Shaping a nanobody against 5-formyltetrahydrofolate cyclo-ligase

The nanobody covers a largely helical surface, edged by a loop, on 5-formyltetrahydrofolate cyclo-ligase from Phaeovibrio sulfidiphilus. All structures and binding effects here are computed, and only experiments could confirm them.

Target: MDKTGLRRLLRARRRTFCADHGEAAARALVPFALERFAPQGAGAVVAGYWPIPGEVDPRPLMRALEDRGYRLALPVIRDPGSSLGFRAWTFGDILEAGPCGALEPPATAQAVVPDHVLVPLLGFDRTGGRLGQGGGYYDRTLEALAGAGGQEVRTLGLAFSCQQVEGLPMEPHDRRLEAVATECGLFDCGETFLKAGAE

Starting nanobody: QVQLQESGGGLVQAGGSLRLSCKASGIILSIHLTTWYRQAPGKERELVALIAFGGYTDTVDSVKGRFTISRDNVQNTVYLEMNNLKPEDTAVYYCNALDAEDLVSYWGQGTQVTVSS

Numbering runs sequentially along each chain and follows no antibody scheme. Every swap is made in the nanobody, on the best design so far, called the incumbent.

1. The first design changes phenylalanine 53 to proline and aspartate 58 to glutamate, both in CDR2. Phe53 rests against the target's Phe32 and Cys184, and Asp58 forms a salt bridge with its Arg27. The pair is predicted to impair binding severely. No reliable pose emerges, so the lost ring, constrained backbone and longer acid are all possible causes.

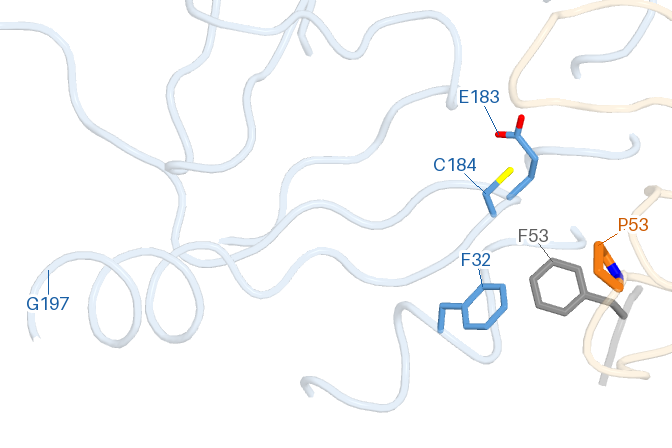
Phenylalanine 53 to proline near the target's Phe32, Glu183 and Cys184, with the old side chain gray, the new one orange and target residues blue. These views use one predicted model apiece and draw its polar contacts as dashes; the description keeps to bonds found in a majority of the models.

2. In CDR3, the swaps are aspartate 102 to glycine and leucine 103 to tyrosine. Asp102 has no lasting target contact, while Leu103 lies against the target's Cys162. This is expected to help and becomes the incumbent. Tyr103 keeps the Cys162 contact and Gly102 adds none, so contacts leave the gain unexplained.

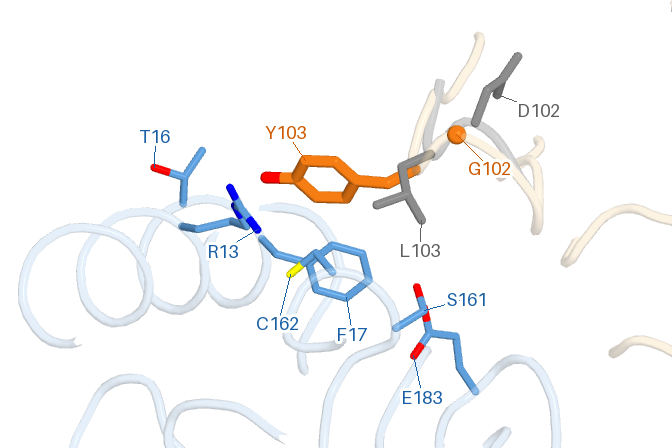
Aspartate 102 to glycine and leucine 103 to tyrosine, with the target's Arg13, Phe17, Ser161 and Cys162.

3. This design takes phenylalanine 53 to isoleucine and aspartate 58 to glutamine. In the incumbent, Phe53 meets the target's Glu183 and Cys184, and Asp58 pairs with its Arg27. The swaps are expected to hurt badly and are dropped. The complex cannot be modelled reliably; losing the flat ring, the charge pairing or both may be responsible.

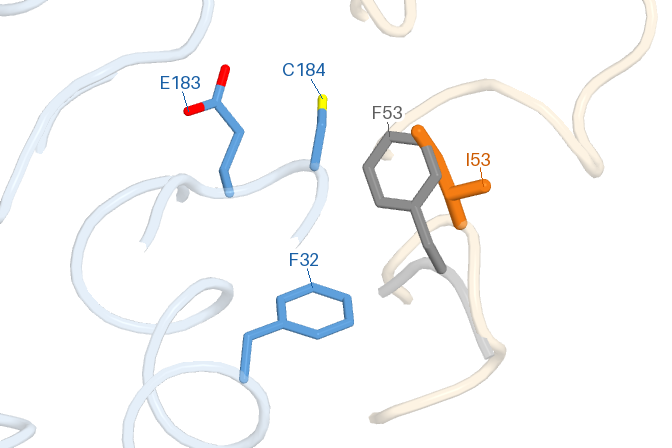
Phenylalanine 53 to isoleucine beside the target's Phe32, Glu183 and Cys184.

4. Leucine 33 to phenylalanine, in CDR1, accompanies phenylalanine 53 to tyrosine. Leu33 covers the target's Ala24 and Ala28, and Phe53 its Glu183 and Cys184. The combination is predicted to impair binding greatly. Phe33 still meets both alanines, but Tyr53 only grazes the target's Phe32 and Cys184. Extra bulk at either position may spoil a close fit.

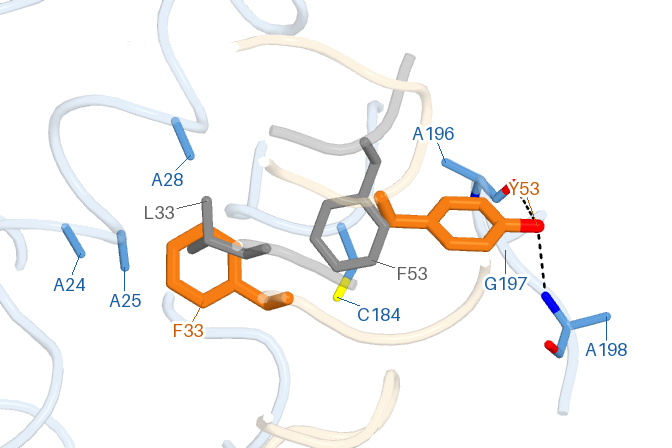
Leucine 33 to phenylalanine and phenylalanine 53 to tyrosine, with the target's Ala24, Ala28 and Cys184.

5. Next come tyrosine 56 to phenylalanine, in CDR2, and tyrosine 103 to proline. The old rings touch the target's Pro31 and Cys162, respectively. Predicted binding is essentially unchanged, and the incumbent stays. Phe56 contacts the target's Ala28 and Pro31, while Pro103 only brushes its Phe17 and Cys162. The hydroxyl at 56 and the aromatic ring at 103 seem dispensable, unless opposing effects cancel.

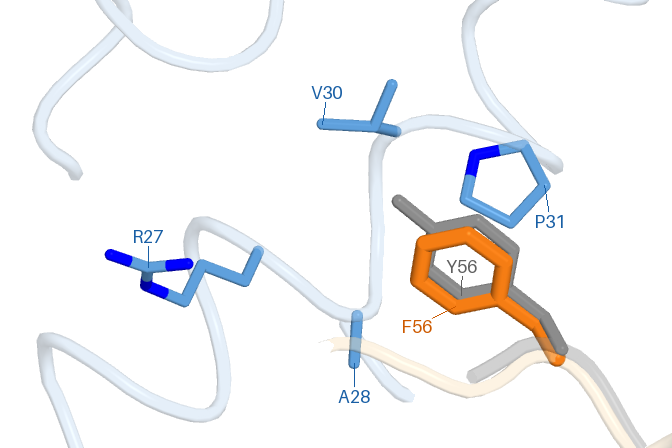
Tyrosine 56 to phenylalanine near the target's Ala28 and Pro31.

6. Phenylalanine 53 to leucine is paired with aspartate 58 to asparagine, altering the contacts with the target's Glu183 and Cys184 and the bridge to its Arg27. The design is expected to hurt binding greatly. Leu53 hardly reaches its partners, and Asn58 touches and hydrogen-bonds to Arg27 without a charge. Looser packing and weaker electrostatic attraction may both contribute.

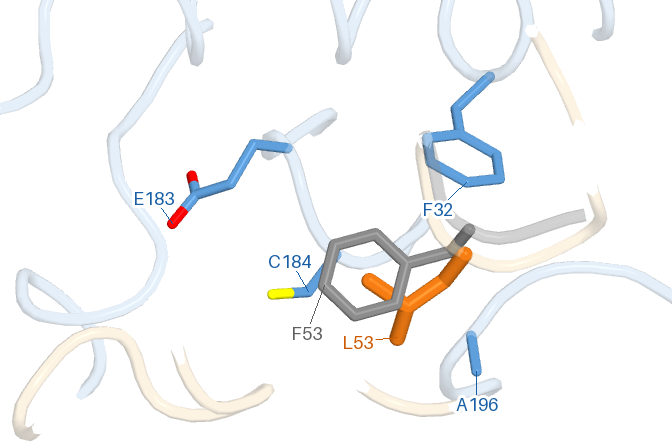
Phenylalanine 53 to leucine beside the target's Phe32, Glu183 and Cys184.

7. The only swap is aspartate 99 to asparagine, at a CDR3 position with no persistent target contact. It is predicted to improve binding and is carried forward. Asn99 just grazes the target's Cys184, which explains little. Since the shape is nearly preserved, removing negative charge near the loop bearing the target's Glu183 is a plausible reason.

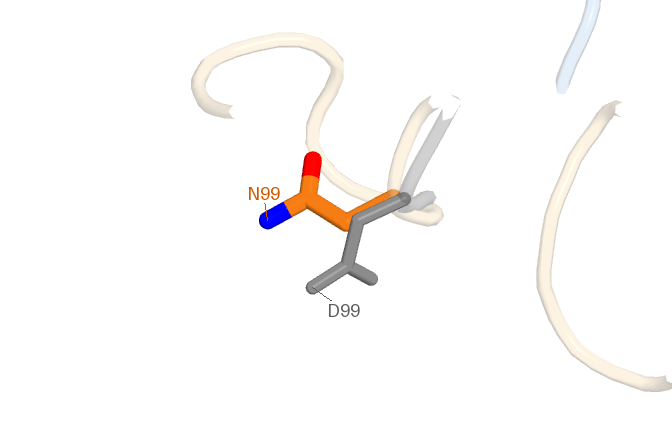
Aspartate 99 to asparagine, with no target residue near enough to draw.

8. Leucine 33 to phenylalanine now joins leucine 50 to tyrosine, in CDR2. Leu33 touches the target's Ala24, Ala28 and Glu183, and Leu50 its Ala24 and Arg27. A large loss of binding is predicted, and the incumbent stands. No dependable pose is found. Alanines let a partner approach a helix closely, so larger rings may lack room.

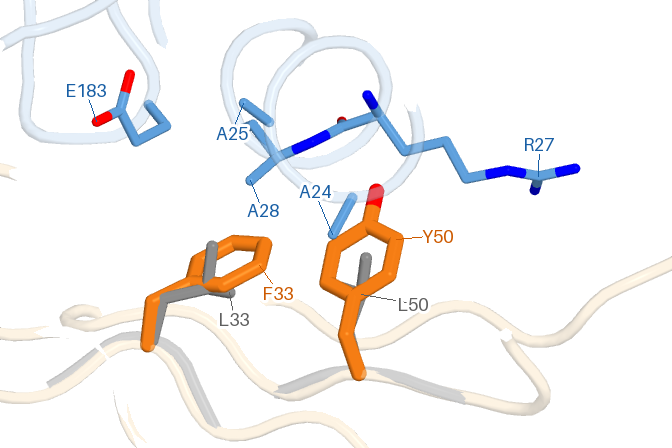
Leucine 33 to phenylalanine and leucine 50 to tyrosine, laid onto the incumbent's pose near the target's Ala24, Arg27 and Ala28.

9. The swaps are leucine 50 to asparagine and tyrosine 56 to isoleucine. Leu50 sits against the target's Ala24 and Arg27, and Tyr56 against its Ala28 and Pro31. Together they are expected to hurt severely. The pose is uncertain, but a polar amide may suit the nonpolar patch poorly, and isoleucine lacks a broad face to lay against proline.

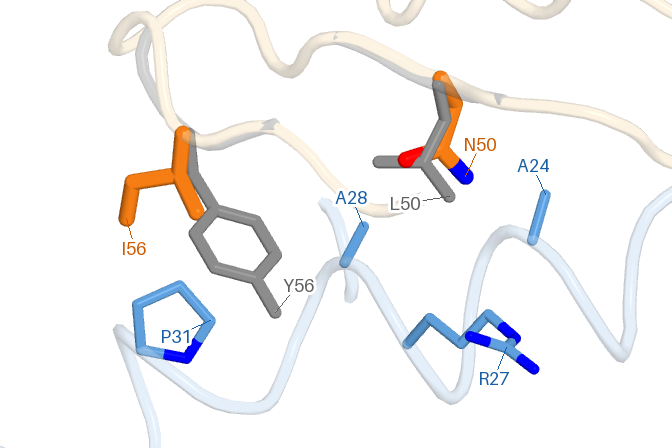
Leucine 50 to asparagine and tyrosine 56 to isoleucine, laid onto the incumbent's pose near the target's Ala24, Arg27, Ala28 and Pro31.

10. Glutamate 101 to alanine trims a CDR3 residue whose backbone hydrogen-bonds to the target's Ser161. This is expected neither to help nor to hurt, and is not kept. The bond survives, as a main-chain contact can. Removing an acid is apparently not always enough for a gain.

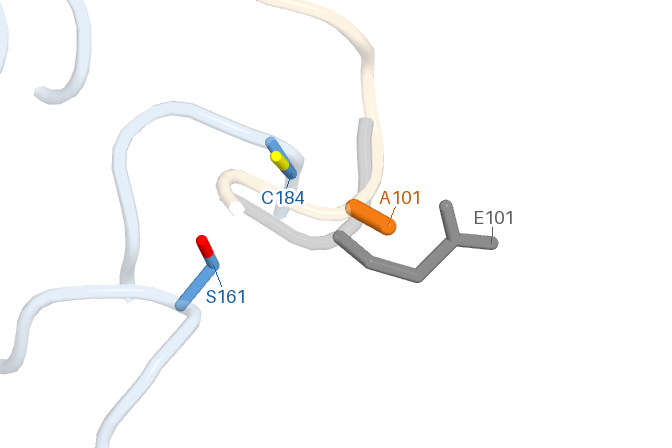
Glutamate 101 to alanine with the target's Ser161 and Cys184.

11. Aspartate 58 to tyrosine replaces the salt-bridge partner of the target's Arg27. The swap is predicted to impair binding and is discarded. Tyr58 lies against Arg27 and hydrogen-bonds to it, but the nanobody's Leu50 loses touch with that arginine. Its Tyr103 gains packing and a hydrogen bond with the target's Arg13. These additions apparently cannot replace a compact charge pair.

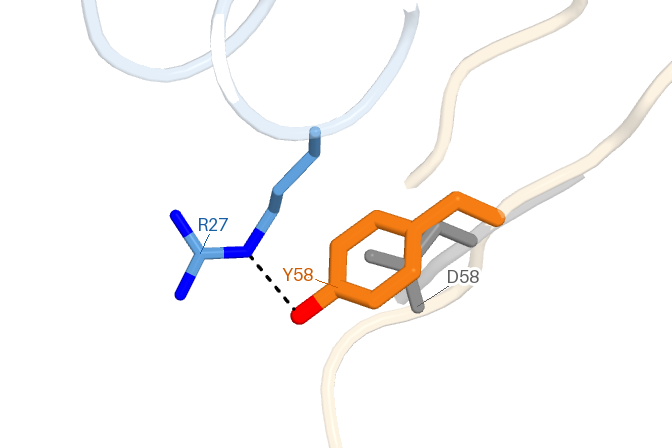
Aspartate 58 to tyrosine beside the target's Arg27.

12. Leucine 33 to lysine comes with glutamate 101 to glutamine. Leu33 contacts the target's Ala24, Ala28 and Glu183, and the Glu101 backbone bonds to its Ser161. Binding is expected to suffer greatly, and no trustworthy pose results. Because position 101 tolerates alanine, suspicion falls on burying lysine's charge against the target's alanines, though that swap is not isolated.

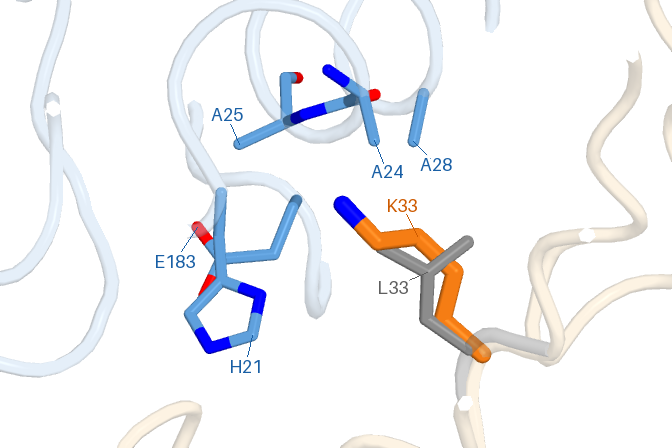
Leucine 33 to lysine, laid onto the incumbent's pose near the target's Ala24, Ala28 and Glu183.

13. In CDR3, asparagine 96 to arginine accompanies tyrosine 103 to glutamate. Asn96 skims the target's His21, and Tyr103 rests on its Cys162. The pair is expected to hurt and is set aside. Arg96 meets His21 and forms a salt bridge and a hydrogen bond with the target's Asp20, the latter to its backbone. Glu103 holds no lasting contact. Lost nonpolar contact may outweigh the new bridge, or the arginine may carry its own cost.

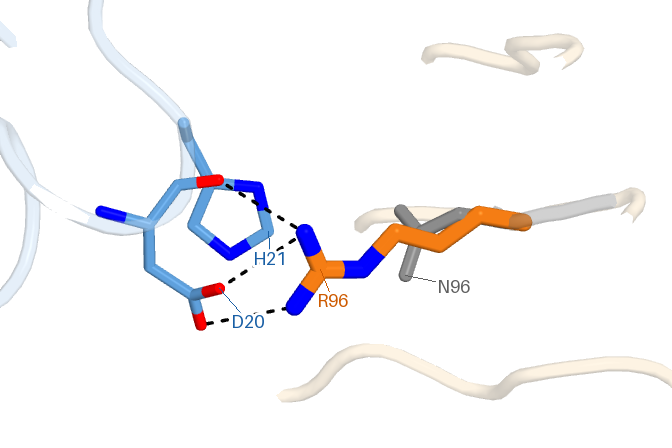
Asparagine 96 to arginine with the target's Asp20 and His21.

14. Glutamate 101 to serine is combined with tyrosine 103 to leucine. The Glu101 backbone bonds to the target's Ser161, and Tyr103 touches its Cys162. This design is predicted to improve binding and becomes the incumbent. Ser101 keeps its bond and adds a backbone-to-backbone one with Cys162, while Leu103 contacts both Cys162 and the target's Arg13. The nanobody's framework Tyr37 also gains a hydrogen bond to the backbone of the target's Asp20. CDR3 may be seated better, though neither swap can be credited alone.

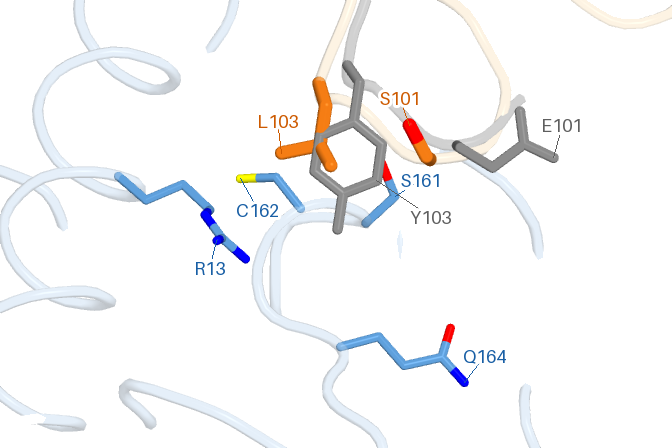
Glutamate 101 to serine and tyrosine 103 to leucine, with the target's Arg13, Ser161 and Cys162.

15. In CDR2, alanine 52 to serine joins tyrosine 56 to glutamine. Ala52 lightly touches the target's Ala28, and Tyr56 covers its Ala28 and Pro31. The swaps are predicted to impair binding and are not kept. Ser52 grazes the target's Phe32, and Gln56 retains only Pro31. The nanobody also loses its Tyr37 bond and the Leu50 contact with the target's Arg27. More polar side chains probably cover this patch less well.

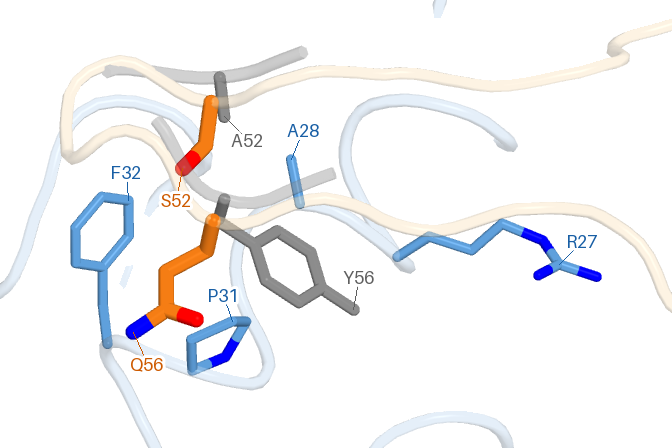
Alanine 52 to serine and tyrosine 56 to glutamine, with the target's Arg27, Ala28, Pro31 and Phe32.

Design 14 is the best overall, with a confidently modelled interface and far better predicted binding than the start. It carries aspartate 99 to asparagine, glutamate 101 to serine and aspartate 102 to glycine, with position 103 back at its original leucine.

Final nanobody: QVQLQESGGGLVQAGGSLRLSCKASGIILSIHLTTWYRQAPGKERELVALIAFGGYTDTVDSVKGRFTISRDNVQNTVYLEMNNLKPEDTAVYYCNALNASGLVSYWGQGTQVTVSS

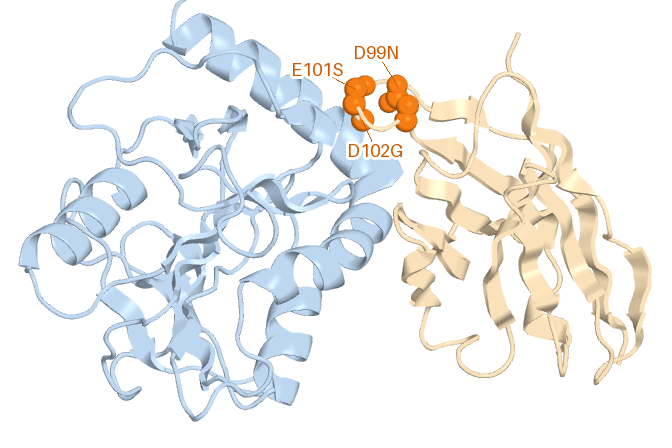
The final complex, with the target pale blue, the nanobody pale orange and side chains that differ from the start as orange spheres.

The predictions favor a close nonpolar fit along the target's helix from Ala24 to Pro31, provided by leucines at nanobody positions 33, 47 and 50 and an aromatic ring at 56. They also favor Phe53 against the target's Cys184 and Asp58 paired with its Arg27. Of these positions only 58 is changed alone, so the other preferences are less certain.

In CDR3, the predictions favor neutral Asn99 and small Ser101 and Gly102, whose backbones bond to the target's Ser161 and, for Ser101, Cys162. The nanobody's Leu98, never varied, covers the target's Phe17 and His21, and its Leu103 meets Arg13 and Cys162. The changes to avoid, on this computed evidence, are bulkier or polar residues at 33 and 50, replacements for Phe53 or Asp58, loss of the ring at 56 and probably an acid at 103.